Substitutions in a nanobody designed against GTP cyclohydrolase 1

The target is GTP cyclohydrolase 1 from Actinomycetota.

Target sequence: MTSTATLHAVEDDPVDRARAMSAVADLLIALGYDVADEHLADTPRRVVDALIDMTTSHPFVMTTFPNDERYDQPVVVRGIRFTSLCEHHLLPFRGEVDVAYLPGTRLVGLSKLARVVERHARRLQVQERMTVQIADDLEEALDPRGVAVVVRAEHLCMSIRGVRTPGAETRTAAVRGAFQNDPELRFALRTETSGRMP

Starting nanobody, numbered sequentially along the chain: QVQLVESGGGLVQAGGSLRLSCAASGYTFSTYSMGWFRQAPGKEREGVAAMDDLSRYRLYADSVKGRFTISRDKGKNTVYLQMDSLKPEDTATYYCAASRILGSSTNFKHWGQGTQVTVSS

Computed backbone of the complex, before any changes:
Amino acid sequence: MTSTATLHAVEDDPVDRARAMSAVADLLIALGYDVADEHLADTPRRVVDALIDMTTSHPFVMTTFPNDERYDQPVVVRGIRFTSLCEHHLLPFRGEVDVAYLPGTRLVGLSKLARVVERHARRLQVQERMTVQIADDLEEALDPRGVAVVVRAEHLCMSIRGVRTPGAETRTAAVRGAFQNDPELRFALRTETSGRMP
Amino acid sequence: QVQLVESGGGLVQAGGSLRLSCAASGYTFSTYSMGWFRQAPGKEREGVAAMDDLSRYRLYADSVKGRFTISRDKGKNTVYLQMDSLKPEDTATYYCAASRILGSSTNFKHWGQGTQVTVSS
């Protein structure tokens, strides 16, 4: 389906910033801080601004190209860096995403794969869900023969509180289509020296 | 399977208003962006309005800016198009559409059957 009209963004942010800032101030007061203190007076605004920034991604066009030459090998992009916000604690988790697809009729530029990762990273997240959502986006947008997504991340809730296991890495994967059914495709992902196995 | 059902179309006088609704089903967690498109007889289908899954970005065609408003009910899989100050050139079949990736172009992969809007002069 092709639109002949270009849609233009009118940023219409439904976030109630005043309410969010008041809630942060109340939280600080409840934790025993004086929010009238010069050092804390702007903290509610800064926190709200940071949280909105971490939970906002901009729309983009998923431009694809015909696979006229019938390229039939996996396209693999490794080490797409991301930072996301854990919905359980509102603490960051960050790491890398490896993305692979086996082309059907369409190819896509490297930058668009990174934009798909960013779309799902810049929101309240659970790593397992983020992994699946990236795979789902690629399946729908590219109609590929297969998709594989691997996420490796450190969760600050693990490294600085609770169990306090600095350096621990959580790995998740989503494997679709030909990657589910072809061990050689999965093996090729492993031999790229990423250290990741589905 | 994503399924989209539009409602709220009809006949209205120029200058009037209509509100279109689109009920979406067939998915559990919404990561779908929603859009409204229209097609008049003999013309190509054109984008009217779109909104991302987090309701942070709203996009409009220049021809409807300031007159149409896209919105959705949080907690429902329903998207709305409020159409004010309607003009005869707004006459078209209006389609609800969904896609996982929001953009200013043809990213929408799932479509409803459409609802007719007729604006009389």
């Amino acid at each position: 389906m092709t639109s002949t009209a270009t849609l233009h963004a009118v940023e219409d942010d439904p976030v109630d910033r005043a309410r969010a800032m008041s809630a942060v101030a109340d939280l600080l007061i409840a934790l025993g801080y004086d929010v009238a203190d010069e050092h804390l007076a702007d903290t509610p605004r800064r926190v709200v601004d940071a949280l909105i920034d971490m939970t906002t991604s901009h729309p983009f066009v998923m431009t694809t190209f015909p696979n006229d030459e019938r390229y039939d090998q996996p396209v693999v992009v490794r080490g797409i860096r991301f930072t996301s916000l854990c919905e359980h604690h509102l603490l960051p988790f960050r790491g890398e995403v490896d993305v692979a697809y086996l082309p059907g009729t369409r190819l896509v530029g490297l930058s668009k794969l990174a934009r798909v990762v960013e779309r799902h990273a810049r929101r309240l997240q659970v790593q397992e869900r983020m992994t699946v959502q990236i795979a789902d986006d690629l399946e729908e947008a590219l109609d590929p023969r297969g998709v594989a997504v691997v996420v490796r991340a450190e969760h600050l809730c693990m490294s600085i509180r609770g169990v306090r296991t600095p350096g621990a890495e959580t790995r998740t994967a989503a494997v679709r289509g030909a990657f589910q059914n072809d061990p050689e495709l999965r093996f090729a992902l492993r031999t790229e020296t990423s250290g990741r196995m589905p | 399977q994503v399924q989209l059902v539009e409602s709220g179309g009809g006949l209205v006088q120029a200058g009037g208003s209509l509100r279109l609704s689109c009920a979406a089903s067939g998915y559990t967690f919404s990561t779908y962006s929603m859009g409204w498109f229209r097609q008049a007889p003999g013309k190509e289908r054109e984008g009217v309005a779109a909104m991302d899954d987090l309701s942070r970005y709203r996009l409009y065609a220049d021809s409807v800016k300031g007159r149409f408003t896209i919105s959705r009910d949080k907690g429902k899989n329903t998207v709305y198009l409020q159409m004010d100050s309607l003009k005869p050139e707004d006459t078209a079949t209006y389609y609800c559409a969904a896609s996982r990736i929001l953009g200013s172009s043809t990213n929408f992969k799932h479509w409803g059957q459409g609802t007719q809007v007729t604006v009389s002069s």

All structures and binding effects here are predictions from modelled interfaces, not measurements.

The first mutant is Leu59Met/Arg100Gly. In CDR2, Leu59 rests on target Leu7, His8 and Ala9. In CDR3, Arg100 lies along target Asp136, Asp137 and Glu140 and forms a salt bridge with Asp137. Per the model, binding moves downward from the starting design. Methionine keeps the leucine's contacts, while glycine retains only a backbone hydrogen bond to target Arg119, so losing the positive side chain from this acidic patch is the likelier cause.

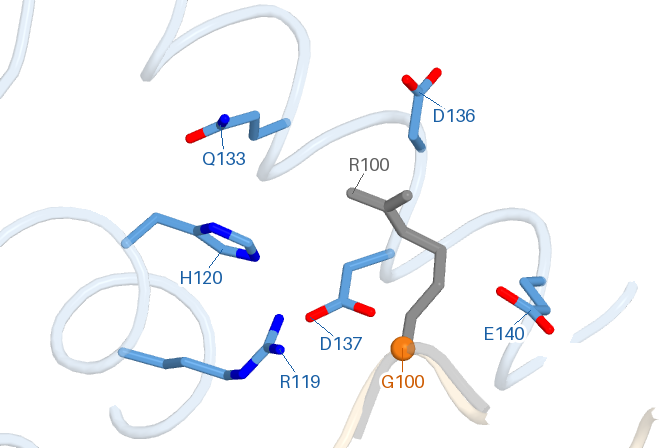
Arg100Gly near target Arg119, Asp137 and Glu140, with the old side chain gray, the new one orange and target residues blue. Throughout, dashed lines are the polar contacts of just the one model drawn; a bond that most other predictions lack is treated as absent in the text.

In Ser33Phe/Leu54Phe/Ser55Met, Ser33 of CDR1 starts by grazing target Arg119, Leu54 leans on target Arg123, and Ser55 brushes target Pro14. The predicted result is parity with the start, which is kept. The phenylalanines lie against the two arginines and the methionine stays marginal. Binder Asp53 loses its salt bridge to target Arg119, perhaps offsetting the added packing.

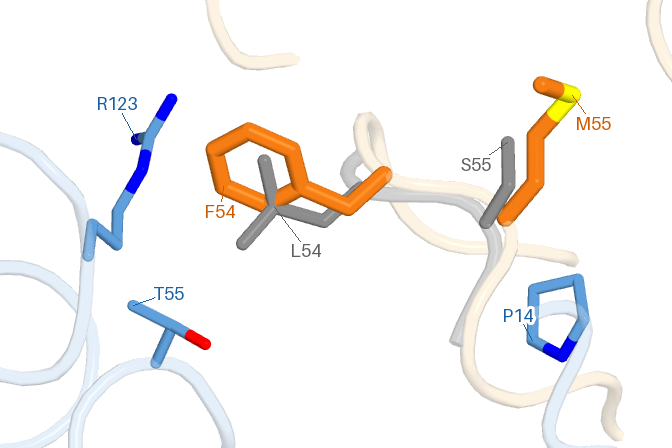
Leu54Phe and Ser55Met near target Pro14, Thr55 and Arg123.

Leu54Glu/Arg100Trp replaces the leucine on target Arg123 and the arginine paired with target Asp137. The combination severely compromises predicted affinity. The model finds no reliable binding position, so there are no new contacts to inspect. Tryptophan cannot supply the salt bridge, but either substitution could be responsible.

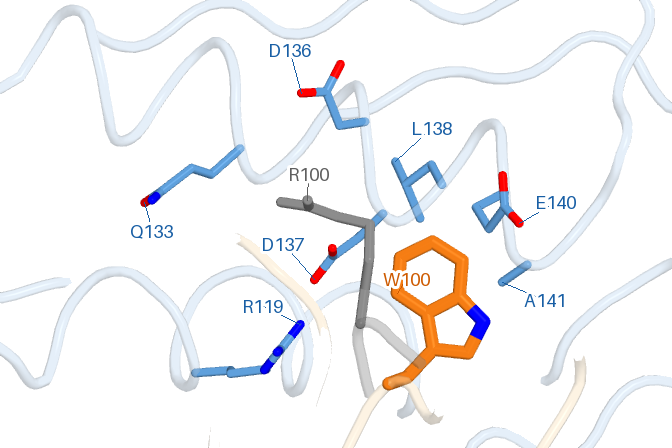
Arg100Trp near target Asp136, Asp137 and Glu140.

Arg100His changes that salt-bridging arginine alone. Affinity probably sinks below the best design so far, still the start. Histidine hydrogen-bonds to target Asp137 but loses the salt bridge and the contacts with Asp136 and Glu140. Being shorter and mostly neutral, it seems a poor match for the acidic patch, which also fits the glycine and tryptophan results.

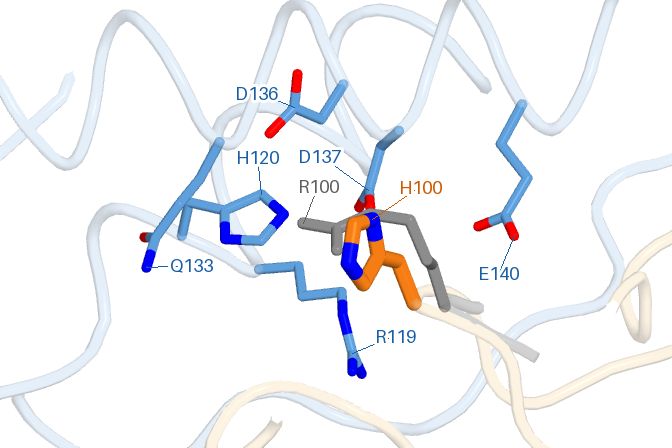
Arg100His near target Arg119, Asp136, Asp137 and Glu140.

Leu102Ile/Thr106Asp alters CDR3, where Leu102 sits against target Pro59 and Thr106 skims target Thr2 and Ser3. Modelled binding moves neither up nor down, and neither substitution is kept. Ile102 trades the proline contact for a backbone hydrogen bond with target Met62, while Asp106 stays peripheral. Binder Asp52 gains a salt bridge as Asp53 loses its own, so the exchanges may cancel.

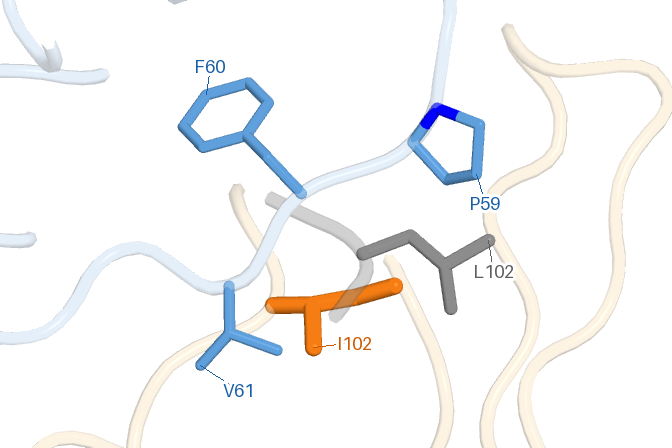
Leu102Ile near target Pro59, Phe60 and Val61.

In Arg56Met/Leu59Tyr, the original Arg56 touches target Val15 and hydrogen-bonds to Thr56 and the Thr55 backbone, while Leu59 covers the target strand from Leu7 to Ala9. The computed result is parity, so the start stands. Met56 settles against target Glu11 and Asp13 and pairs its backbone with Asp12, and Tyr59 swaps target His8 for Pro59. These new contacts may compensate for the old ones.

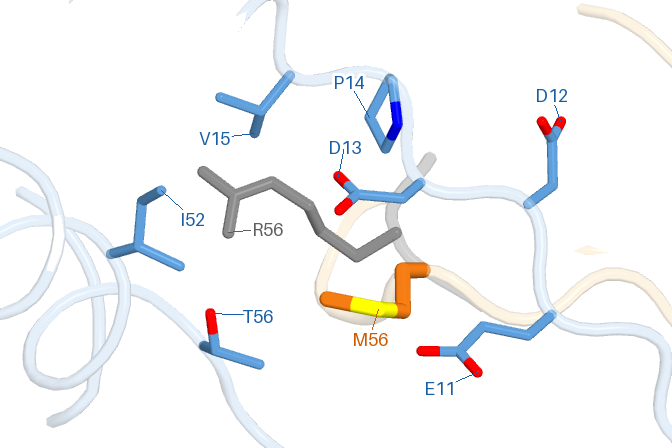
Arg56Met near target Glu11, Asp12, Asp13, Val15 and Thr56.

Ser99Arg/Ile101Pro changes a serine at the edge of target Glu140 and an isoleucine nestled against target Phe60, Met62 and Asp137. The pair sharply reduces predicted affinity, and no dependable complex emerges. Proline may distort CDR3, or arginine may crowd it; this mutant cannot separate the two.

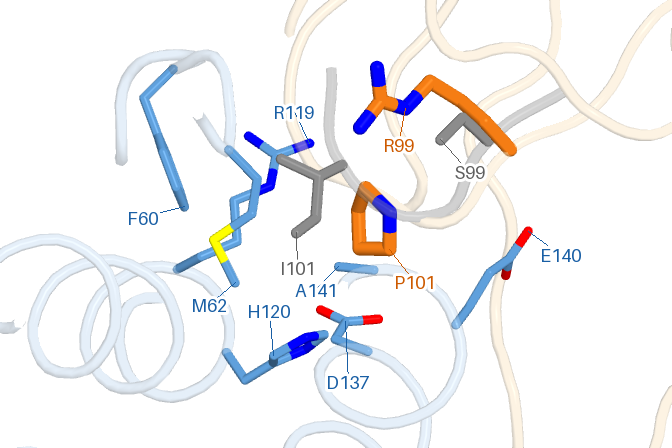
Ser99Arg and Ile101Pro near target Phe60, Met62, Asp137 and Glu140.

Leu59Ile/Gly103Leu/Ser105Lys involves the strand-covering leucine, a glycine just reaching target Phe60, and a serine without a lasting contact. Affinity probably falls below the best design so far. Ile59 loses target Ala9, and neither Leu103 nor Lys105 finds a stable partner. The mutant appears to add bulk to CDR3 with nothing in return.

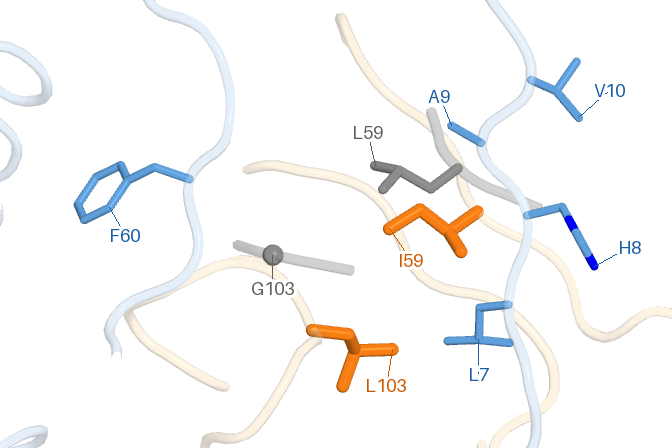
Leu59Ile and Gly103Leu near target Leu7, His8, Ala9 and Phe60.

Next is Tyr57His/His110Lys. Binder Tyr57 lies across target Ser57, His58 and Pro59 and hydrogen-bonds to His58, while binder His110 hydrogen-bonds to target Glu140. Per the model, binding moves downward. Both replacements make only glancing contact, so lost packing and hydrogen bonds plausibly explain the drop. A lysine near a glutamate does not guarantee a salt bridge.

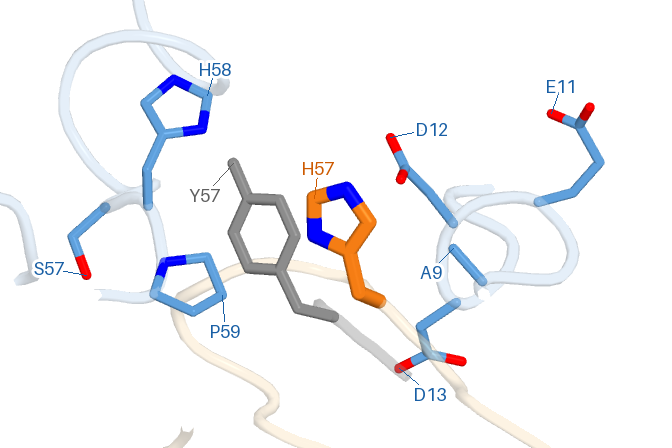
Tyr57His near target Asp12, Ser57, His58 and Pro59.

Tyr32Phe/Leu59Lys changes a CDR1 tyrosine hydrogen-bonded to target Glu140, along with the leucine on the target strand. The predicted result is a loss against the best design so far. Phe32 lacks the hydroxyl for that bond, while Lys59 keeps the leucine's contacts but puts charge beside nonpolar residues. Either could outweigh a new salt bridge from binder Arg100 to target Glu140.

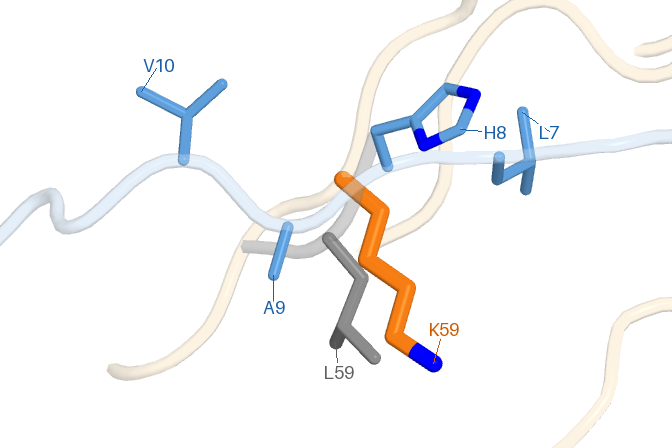
Leu59Lys near target Leu7, His8, Ala9 and Val10.

Thr31Asn/Tyr32Glu/Gly103Thr changes the same tyrosine, the glycine near target Phe60, and a threonine whose backbone hydrogen-bonds to target Arg119. The combination boosts predicted affinity and becomes the best design so far. The nanobody shifts position, and Thr103 hydrogen-bonds to the backbone of target Met62, which the leucine side chain tried earlier could not do. Binder Asp52 takes over from Asp53 in pairing with target Arg119. Asn31 touches only lightly and Glu32 has no lasting partner, so the tyrosine's bond is dispensable here. The gain may come from the rearrangement as a whole.

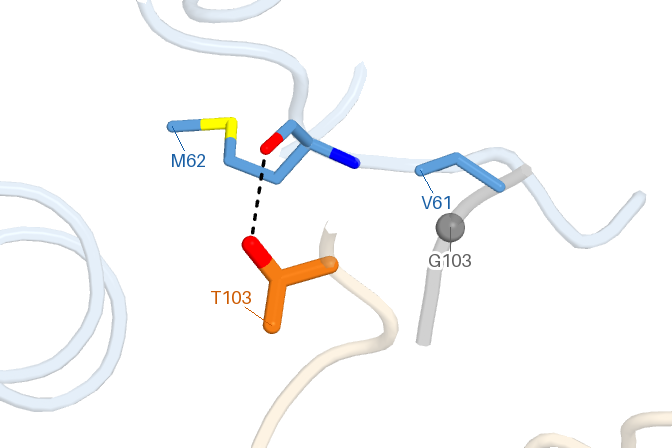
Gly103Thr near target Val61 and Met62, with the old binder superimposed on the new pose.

Ile101Leu/Leu102Ile builds on that design, in which Ile101 contacts target Phe60, Met62, Arg119 and Asp137, and Leu102 pairs its backbone with target Met62. Affinity probably rises, and both substitutions are carried forward. Leu101 gives up Phe60, Ile102 adds contact with target Val61, and binder Arg100 gains packing against target Asp137. The rearranged branching may fit this largely hydrophobic surface better, although Leu102Ile brought no net gain in its earlier setting.

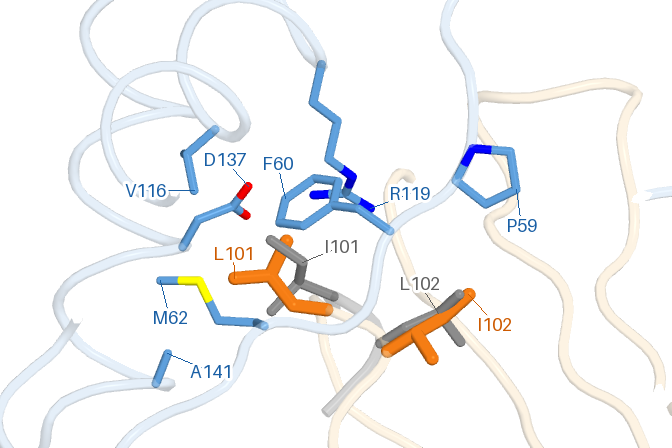
Ile101Leu and Leu102Ile near target Phe60, Met62, Arg119 and Asp137.

In Asn31Asp/Leu54Arg/Ser55Gly, Asn31 now has a backbone hydrogen bond to target Arg119, Leu54 rests on target Arg119 and Arg123, and Ser55 hydrogen-bonds to the backbone of target Ser57. Modelled binding moves far downward. Asp31 and Arg54 make new hydrogen bonds, but Arg54 brings positive charge close to target Arg123, Gly55 loses contact, and binder Asp52 and Arg56 lose salt bridges. Repulsion and a disturbed CDR2 are plausible causes.

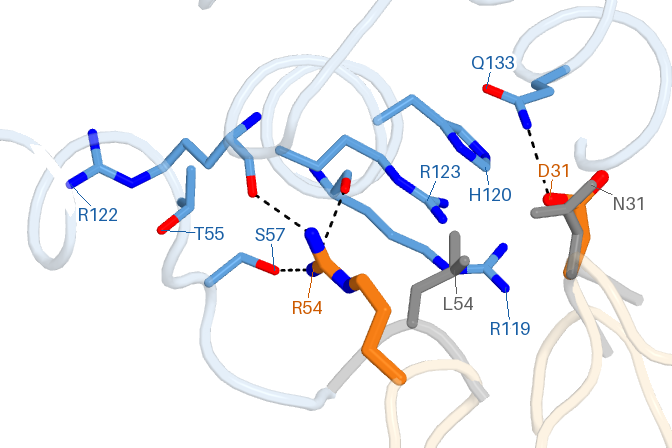
Asn31Asp and Leu54Arg near target Arg119, Arg122, Arg123 and Gln133.

Ser105Tyr changes a CDR3 serine that only brushes target Ser3. The predicted result is a large loss against the best design so far. Tyrosine reaches target Thr64 and Arg106, but binder residues 31, 54 and 55 lose hydrogen bonds. The large ring may displace the nanobody, gaining local contact at the expense of the wider interface.

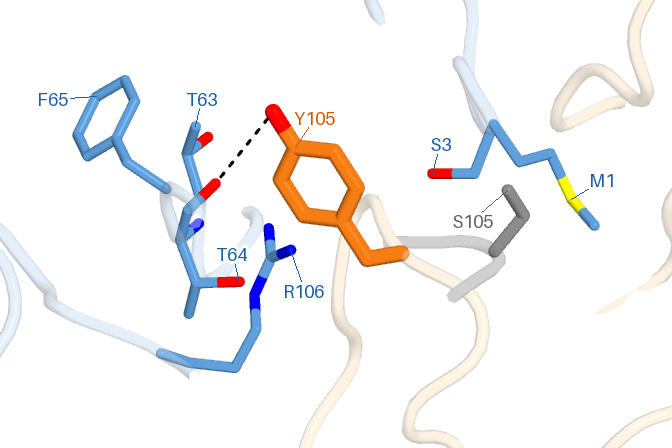
Ser105Tyr near target Ser3, Thr64 and Arg106, with the old binder superimposed on the new pose.

Glu32Lys changes the glutamate that now sits close to the similarly charged target Glu140. The substitution raises predicted affinity and is kept. Lys32 only grazes target Arg119 and forms no salt bridge, so relief of repulsion is the likeliest explanation. Even an improved combination can carry a substitution worth revisiting.

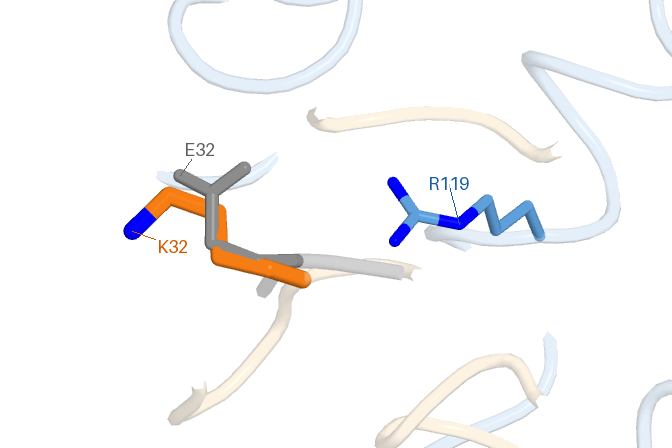
Glu32Lys near target Arg119.

The best design overall carries Thr31Asn/Tyr32Lys/Ile101Leu/Leu102Ile/Gly103Thr. It is predicted to bind far better than the start, with a confidently modelled interface.

Final sequence: QVQLVESGGGLVQAGGSLRLSCAASGYTFSNKSMGWFRQAPGKEREGVAAMDDLSRYRLYADSVKGRFTISRDKGKNTVYLQMDSLKPEDTATYYCAASRLITSSTNFKHWGQGTQVTVSS

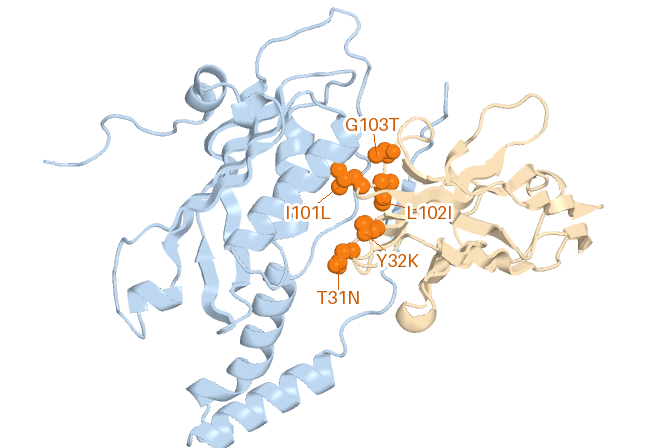
The final complex, with the target pale blue, the binder pale orange and side chains that differ from the start as orange spheres.

The predictions favor a CDR3 with arginine at 100 facing target Asp136, Asp137 and Glu140, followed by branched hydrophobic residues at 101 and 102 against target Val61 and Met62. Threonine at 103 and a small residue at 105 go with this arrangement, and lysine suits position 32 better than glutamate.

Around CDR2, they favor Asp52 paired with target Arg119, a hydrophobic residue at 54 against target Arg119 and Arg123, and Ser55 bonded to the target backbone. Binder Tyr57 and Leu59 supply packing, Arg56 and Arg58 pair with target Glu11 and Asp12, and the backbones of Arg58 and Tyr60 bond to the target strand. Methionine at 56 and tyrosine at 59 are tolerated together.

The clearest things to avoid, as modelled, are losing Arg100, placing a bulky ring at 105 and leaving an acid at 32. Proline at 101 and charge at 54 are also suspect, though they appear only alongside other substitutions.